A nanobody against Protein hir1, swap by swap

A tryptophan, the only one in the target sequence, sits on a helix one turn away from a histidine. Our target is Protein hir1 from Mirini, or possibly one domain of it, and the site around that tryptophan takes in two helical stretches and some neighbouring loop residues. Our binder is a nanobody of 119 residues. Nothing here is measured in a lab: every structure and every outcome is a computed prediction.

Here is the target: MKALTVLLCLAGAVATVNTSSLSSVMASPTESEDPELTEQWSQHKDAIMLRLEENDADLKRQYQEQLEKVKSSSGIEKESAQKKADALKLEIQKSELVISRLKNV

And here is the starting nanobody: QVQLVESGGGMVQPGGSLRLSCAASGFTFSDSDMSWVRRAPGKGPEWVSYINSEIGFTLYADSVKGRFTISRDNAKNTLYLQMNSLKPEDTALYYCAREKLTSPGAFYWGQGTQVTVSS

This is the structural model for those sequences.
Amino acid sequence: MKALTVLLCLAGAVATVNTSSLSSVMASPTESEDPELTEQWSQHKDAIMLRLEENDADLKRQYQEQLEKVKSSSGIEKESAQKKADALKLEIQKSELVISRLKNV
Amino acid sequence: QVQLVESGGGMVQPGGSLRLSCAASGFTFSDSDMSWVRRAPGKGPEWVSYINSEIGFTLYADSVKGRFTISRDNAKNTLYLQMNSLKPEDTALYYCAREKLTSPGAFYWGQGTQVTVSS
């Protein structure tokens, strides 16, 4: 009796959630509502920060490569390498702005 | 209340494309950094892409760089993920997430949308 009543309530509640517009809303859990997901996601900020720093280092490496091409090329190849270097310099500035913002909190 | 509703998933052959959307409400979308995160069968969550709210700076995991493009439309409170050149290893449940990187603690995610890449 009690176990059957609980199963019917759970089945009814699940069916109601799955068949209404509220079912989409209930699919948006908070960190506090799912401790296992919250624990797995707690390292998410560190993972993003690590990737930001890796991306910044890679942009700087690419920039140096284009600077070497500028020195060793002429004509159209030199102009192309210079344009790529200028674009990379701008991306590095943006990357460092984002990193600085996150570190200053 | 914060709500994030992902859509646009489905089944696609290798090499195909899909565009995921995430409708956001209950917070100031234009002030929030956003991410896509995915969970493949039997695995933990894997961060896929990030977009900054202030200047639109984007980041990608190495496994998707060059194939996926994150974007946002602040007027529609919507986040997007354009996925091209899909591979079987991209099969996962994809979540959009509101980042609180500048304010540690809670961040929010949706229920996810399933992407299946198989022949």

Numbering runs sequentially along each chain, without an antibody scheme. At the start, the nanobody's CDR2 loop lies against target L52, K94, V98 and R101, its CDR3 loop reaches target W41 and H44, and its framework meets target H44 and R51. Every swap is made in the nanobody, on the best design so far, which we call the running best.

The first design combines D33->Q, E54->M, T102->W and G105->R, and it is predicted to be a weaker binder than the start. Binder D33 in CDR1 and E54 in CDR2 both form salt bridges with target R101, while in CDR3, T102 rests on target V105 and G105 grazes target E31. The variant cannot be placed reliably. Removing both acids beside an arginine is a plausible cost, but four simultaneous swaps leave the cause open.

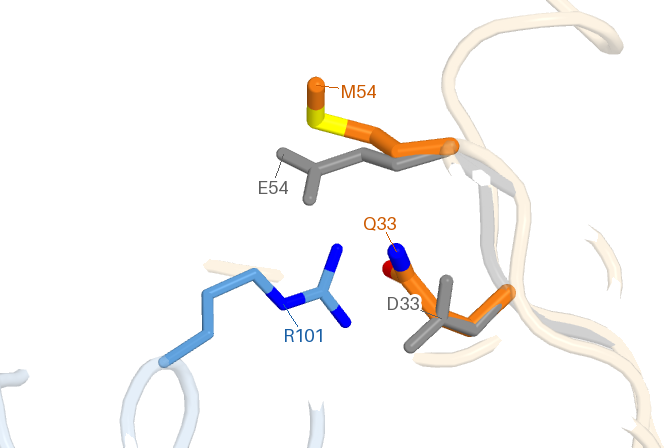
E54->M and D33->Q are laid onto the earlier pose beside target R101, with old side chains gray, new ones orange and target residues blue. Throughout, dashed lines are the polar contacts of just the one model drawn; the text goes by what most predictions agree on, which may be fewer bonds.

When S35->R, L59->T, A97->I and L101->V are introduced together, predicted binding declines. Before the swaps, binder L59 lies against target R51, L52 and N55, and binder L101 against target L102. Binder S35 only brushes target I48, and A97 has no lasting partner. Again there is no dependable pose. Shortening two leucines may cost packing, or the arginine may crowd the interface. We keep the start.

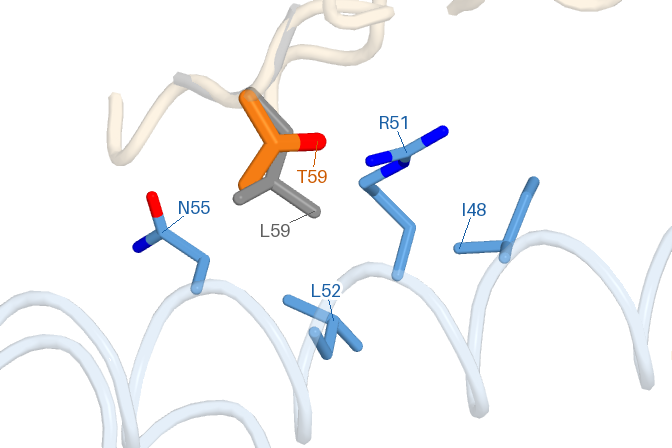
L59->T is laid onto the earlier pose among target I48, R51, L52 and N55.

Consider A106->H, in CDR3. Predicted affinity is neither raised nor lowered. Alanine and histidine alike just graze target E31. Elsewhere, binder L101 picks up target W41 and binder Y108 gains a hydrogen bond to target E31, but these extra contacts bring no clear advantage, and alanine stays.

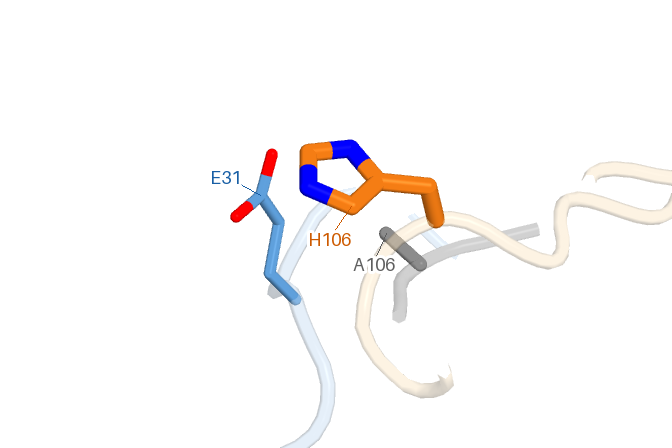
A106->H is shown beside target E31.

The I55->Q design is modelled as neither stronger nor weaker than the running best. This CDR2 isoleucine leans on target K94 and V98, whereas glutamine makes no consistent contact. Apparently that packing counts for little in this background. The swap is not carried forward.

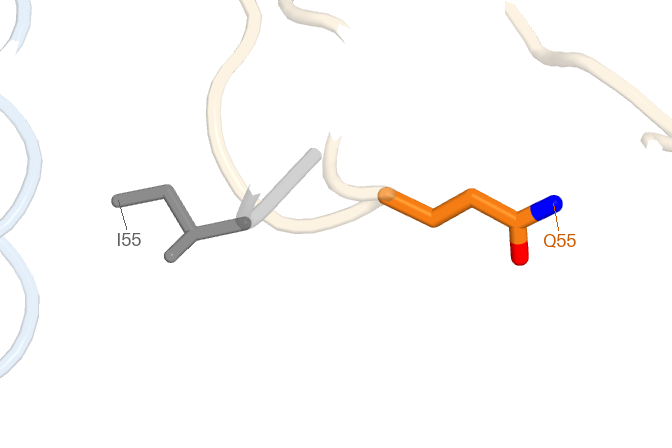
I55->Q is shown with no target residue close enough to draw.

When G56->D is introduced, predicted binding improves greatly. The glycine, also in CDR2, has no regular contact with the target. With aspartate, the pose shifts and the residue's backbone hydrogen-bonds to target K94, while binder W109 leaves target L37. An acid should suit the neighbourhood of a lysine, and replacing a flexible glycine may also steady the loop. This becomes the running best.

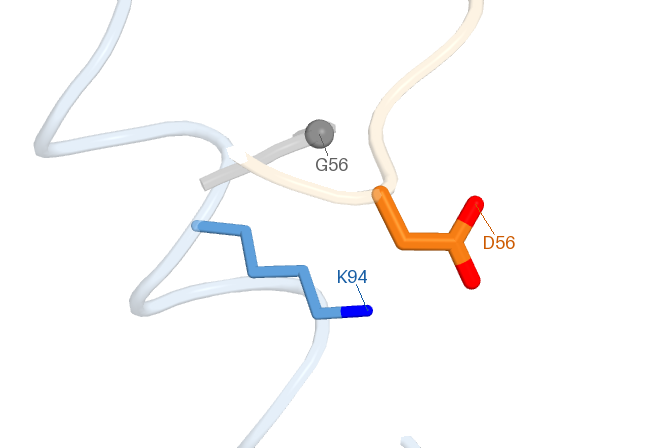
G56->D is shown beside target K94.

Now consider S35->N. Relative to the running best, predicted affinity is sharply lowered. The CDR1 serine sits just within reach of target H44 and I48, and with asparagine no trustworthy pose emerges. A light contact need not mean spare room, and even this modest increase in size may be too much.

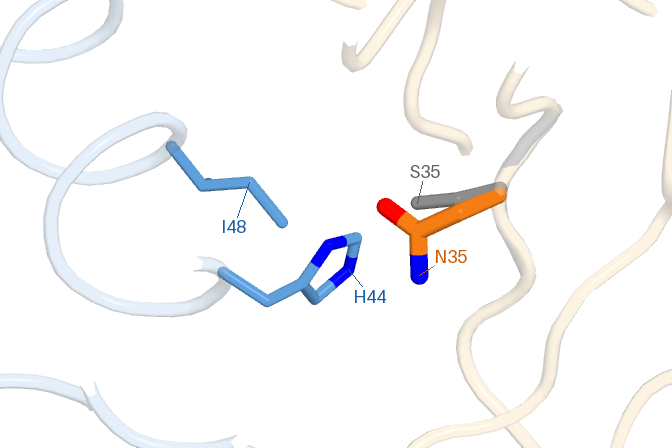
S35->N is laid onto the earlier pose near target H44 and I48.

The F107->Y design comes out neither stronger nor weaker in the prediction. The pose shifts, but either CDR3 ring sits against target W41 and H44. The aromatic ring seems to do the work, with little added by a hydroxyl, and phenylalanine stays.

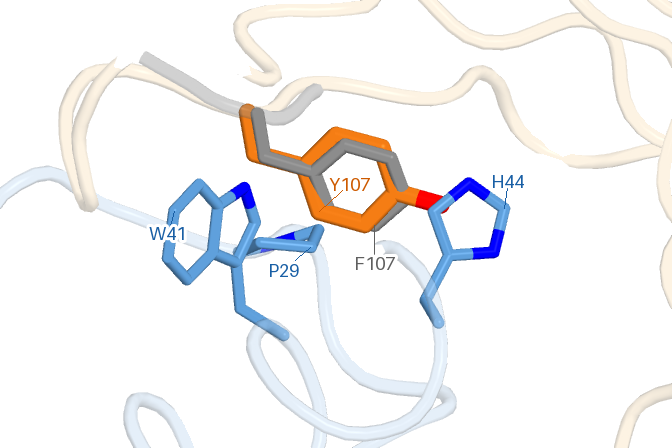
F107->Y is shown with target P29, W41 and H44.

When S35->V, N52->Y, E54->W and G105->H go in together, computed binding declines. In a shifted pose, binder Y52 turns faint contacts with target V98 and R101 into packing and hydrogen-bonds to that arginine. But binder W54 gives up the salt bridge to target R101, V35 has no stable contact, and H105 merely skims target E33 and T38. Binder E99 also loses its hold on target H44. The lost polar pairings may outweigh the gains, though no single swap can be blamed.

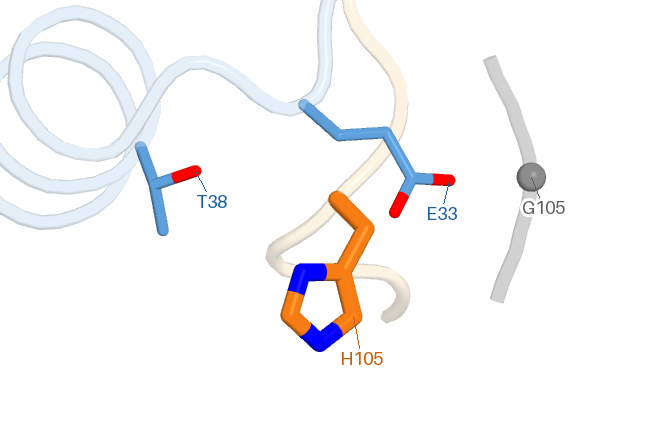
G105->H is shown with target E33 and T38.

Take S35->Y on its own. Predicted affinity is lowered. Tyrosine presses on target W41 and H44, more contact than serine makes, but the nanobody adopts a different pose. Every replacement tried here is larger than serine and belongs to a poorer design, which suggests that this position needs to stay small.

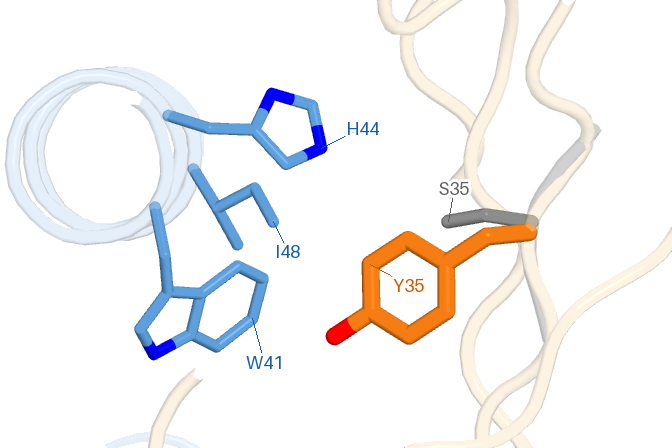
S35->Y is shown among target W41, H44 and I48.

The S103->V design, built from the running best, is predicted to be the stronger binder. The CDR3 serine has no settled contact, while valine, in a shifted pose, hydrogen-bonds through its backbone to target W41. Since the bond comes from the main chain, the branched side chain may help indirectly, by shaping the loop. We carry it forward alongside G56->D.

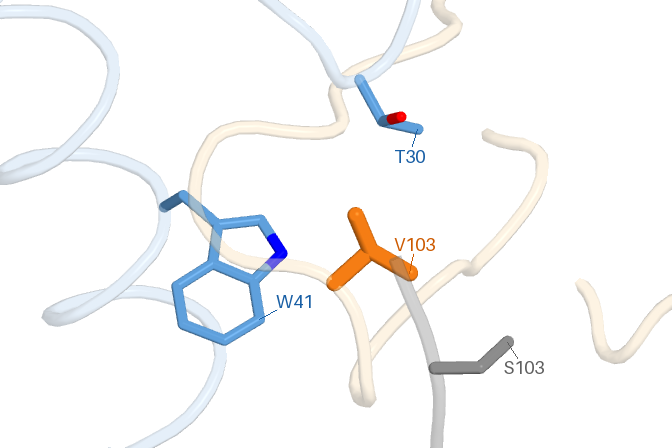
S103->V is shown with target T30 and W41.

When N52->F is introduced, modelled binding declines. The CDR2 asparagine hardly reaches target V98, whereas phenylalanine settles against target V98 and L102. The pose moves and other contacts appear, including a salt bridge from binder D33 to target R101. However, binder F57 comes off target L52, and binder L101 loses its backbone bond to target K45. The ring may be making room for itself at its neighbours' expense.

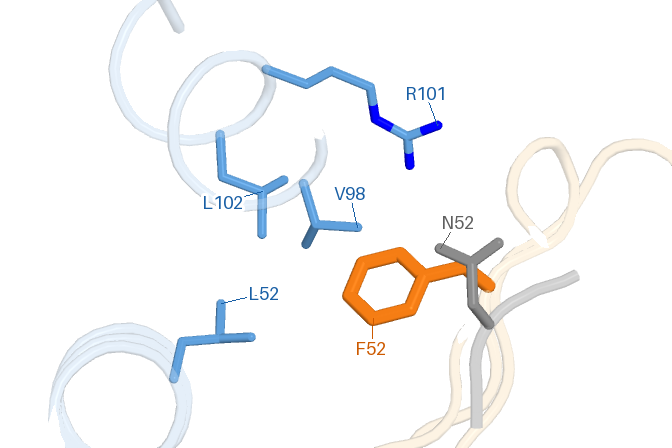
N52->F is shown among target L52, V98, R101 and L102.

Consider L59->F, at the end of CDR2. Expected affinity is lowered. Leucine fits against target R51, L52 and N55, while phenylalanine meets target A47, I48 and R51 as the pose shifts. Binder W47 trades target I48 and R51 for Q40, and binder D56 loses its backbone bond to target K94. Both side chains are hydrophobic, so the trouble is probably size and shape.

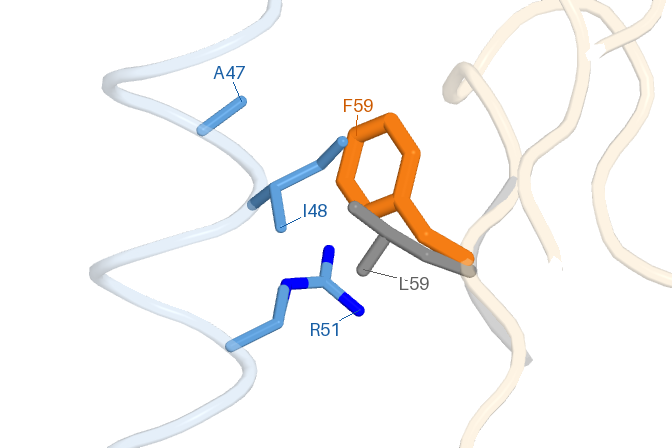
L59->F is shown with target A47, I48 and R51.

The next design combines S32->Y, E54->D, E99->M and V103->S, and it is predicted to bind more strongly than the running best. In CDR1, binder Y32 reaches target E31 with a hydrogen bond that serine does not make. Binder D54 keeps the salt bridge to target R101. In CDR3, M99 exchanges glutamate's contacts with target H44 for hydrophobic packing on target I48, and position 103, serine once more, loses its backbone bond to target W41.

The pose shifts too, bringing binder V37, W47 and Y50 against target H44, A47 and I48 respectively. Better coverage of that helix could explain the gain, but the credit belongs to the set. All four swaps enter the running best, so the valine at 103 is gone.

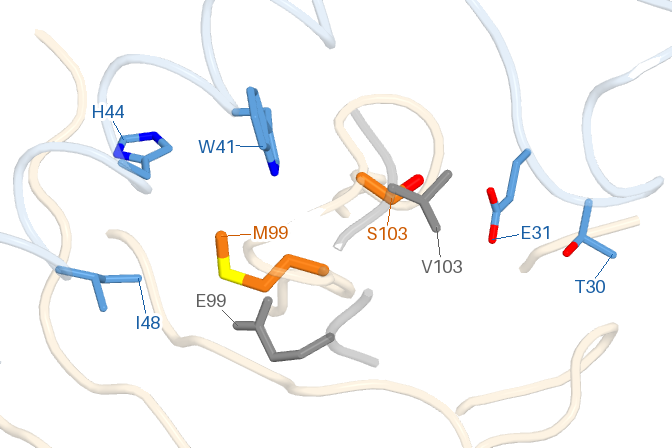
E99->M and V103->S are shown with target T30, E31, W41, H44 and I48.

When F57->E is introduced, predicted binding declines steeply. This CDR2 phenylalanine spans both helical stretches, touching target L52 on one and K94, S95 and V98 on the other. Glutamate only skims that patch. Binder I55 also loses target R101, and binder D56 loses the salt bridge it has by now formed with target K94. A charge is probably a poor substitute for a ring on such a greasy surface, even with a lysine nearby.

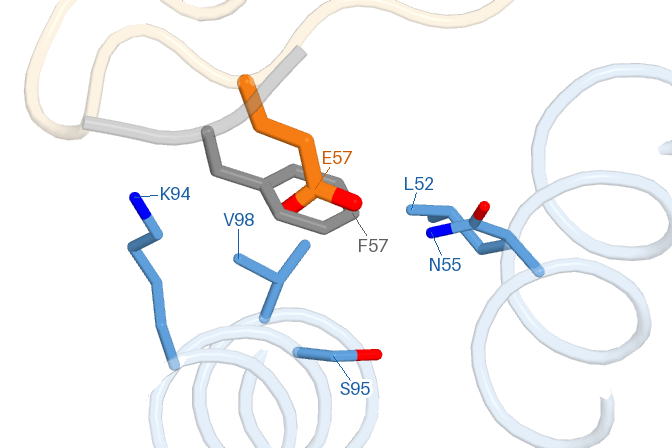
F57->E is shown among target L52, N55, K94, S95 and V98.

Now take F27->Y, in CDR1. Computed affinity is essentially unchanged. Both rings rest on target T30, and the hydroxyl appears to add nothing. Phenylalanine stays.

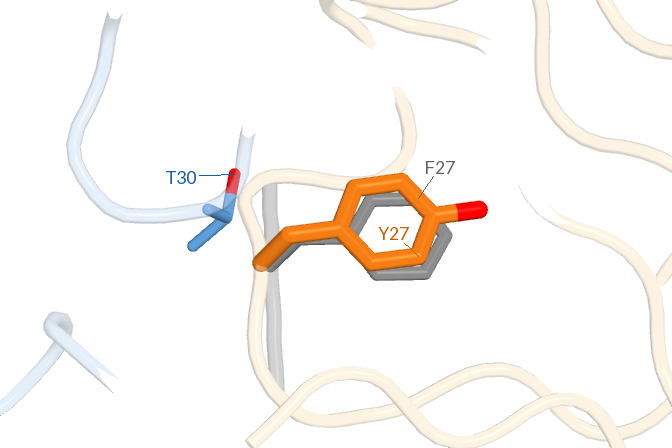
F27->Y is shown beside target T30.

The A106->Y design is predicted to be the weaker binder. Alanine lightly touches target E31, and tyrosine finds no steady partner. Two hydrogen bonds disappear, from binder Y32 to target E31 and from binder R98 to the backbone of target T30. Histidine is tolerated here in an earlier background, so bulk alone is an incomplete explanation. Perhaps the larger ring disturbs loop contacts that have formed since.

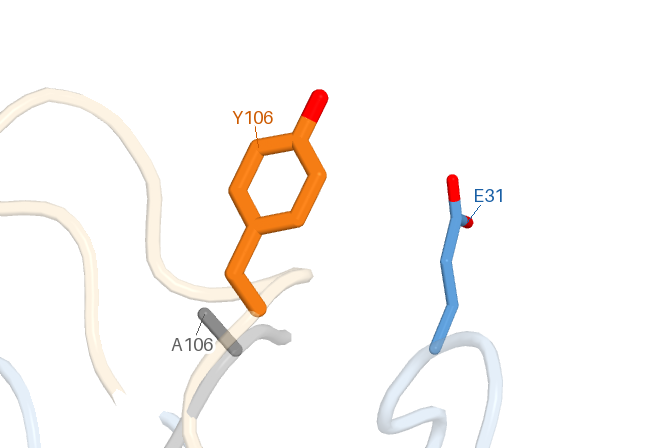
A106->Y is shown near target E31.

When M99->I is introduced, predicted binding holds steady. Methionine lies on target I48 and isoleucine on target W41, so one hydrophobic contact seems to stand in for another. The running best keeps methionine.

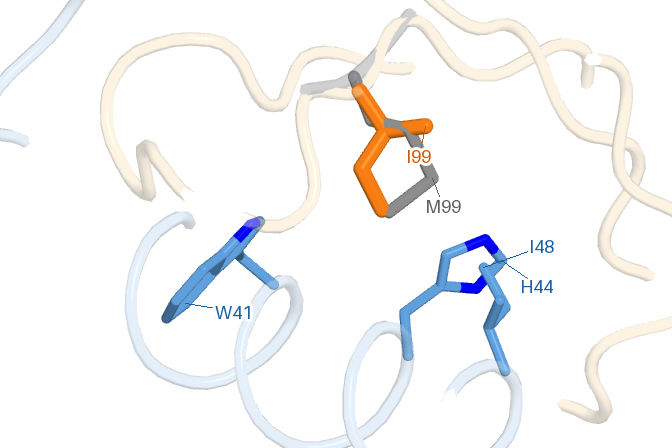
M99->I is shown with target W41, H44 and I48.

Consider D54->Y, L101->V, G105->N and F107->V together. Predicted affinity is greatly lowered. Binder Y54 lies against target L97 and R101 but cannot form the salt bridge. Binder V101 loses leucine's packing on target I48 and L102. Binder N105 meets target T38 in place of glycine's backbone bond to target S32. And where binder F107 covers target L37, Q40, W41 and H44, valine keeps only W41. The pose shifts, and any of these losses could contribute.

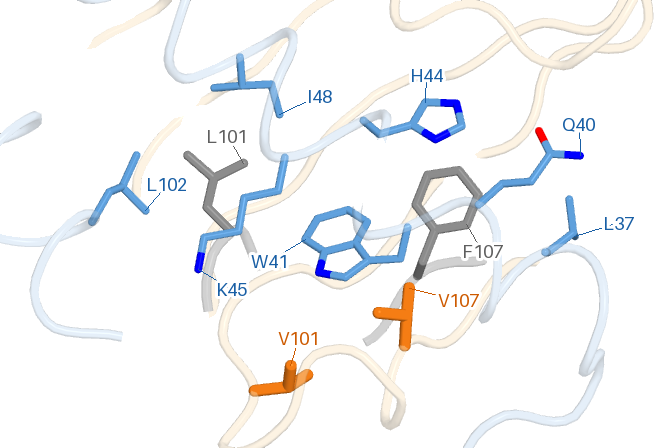
F107->V and L101->V are shown among target L37, Q40, W41, H44, K45, I48 and L102.

The best design overall is therefore the start with S32->Y, E54->D, G56->D and E99->M, and it is predicted to bind far better than the starting nanobody.

Here is its sequence: QVQLVESGGGMVQPGGSLRLSCAASGFTFSDYDMSWVRRAPGKGPEWVSYINSDIDFTLYADSVKGRFTISRDNAKNTLYLQMNSLKPEDTALYYCARMKLTSPGAFYWGQGTQVTVSS

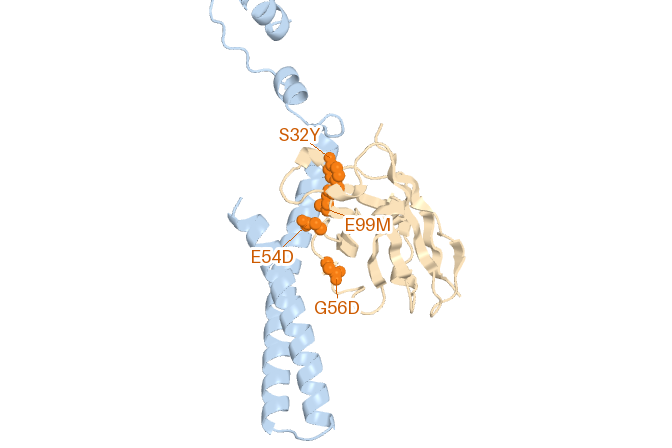
The whole final complex is shown with the target pale blue, the binder pale orange and the side chains that differ from the start as orange spheres.

So what does this target want? The clearest predicted preferences lie in CDR2: aspartate at binder position 56 beside target K94, phenylalanine at 57 across target L52 and V98, and leucine at 59 against target R51, L52 and N55. An acid at binder position 54, facing target R101, also looks useful, though it is only ever changed alongside other swaps.

In CDR3, the predictions favor an aromatic ring at 107 against target W41 and H44, and they accept methionine or isoleucine at 99. Valine at 103 helps in one background, though the best design does without it. Binder L101 on target I48 and L102, and binder Y32 and G105 along the target's loop, belong to the favored arrangement, but none is tested alone.

The predictions argue against enlarging binder S35, putting an acid at 57, placing aromatic rings at 52 or 59, and using tyrosine at 106. Several of those swaps gain contacts of their own while displacing others, so judge each side chain by what happens to the whole interface.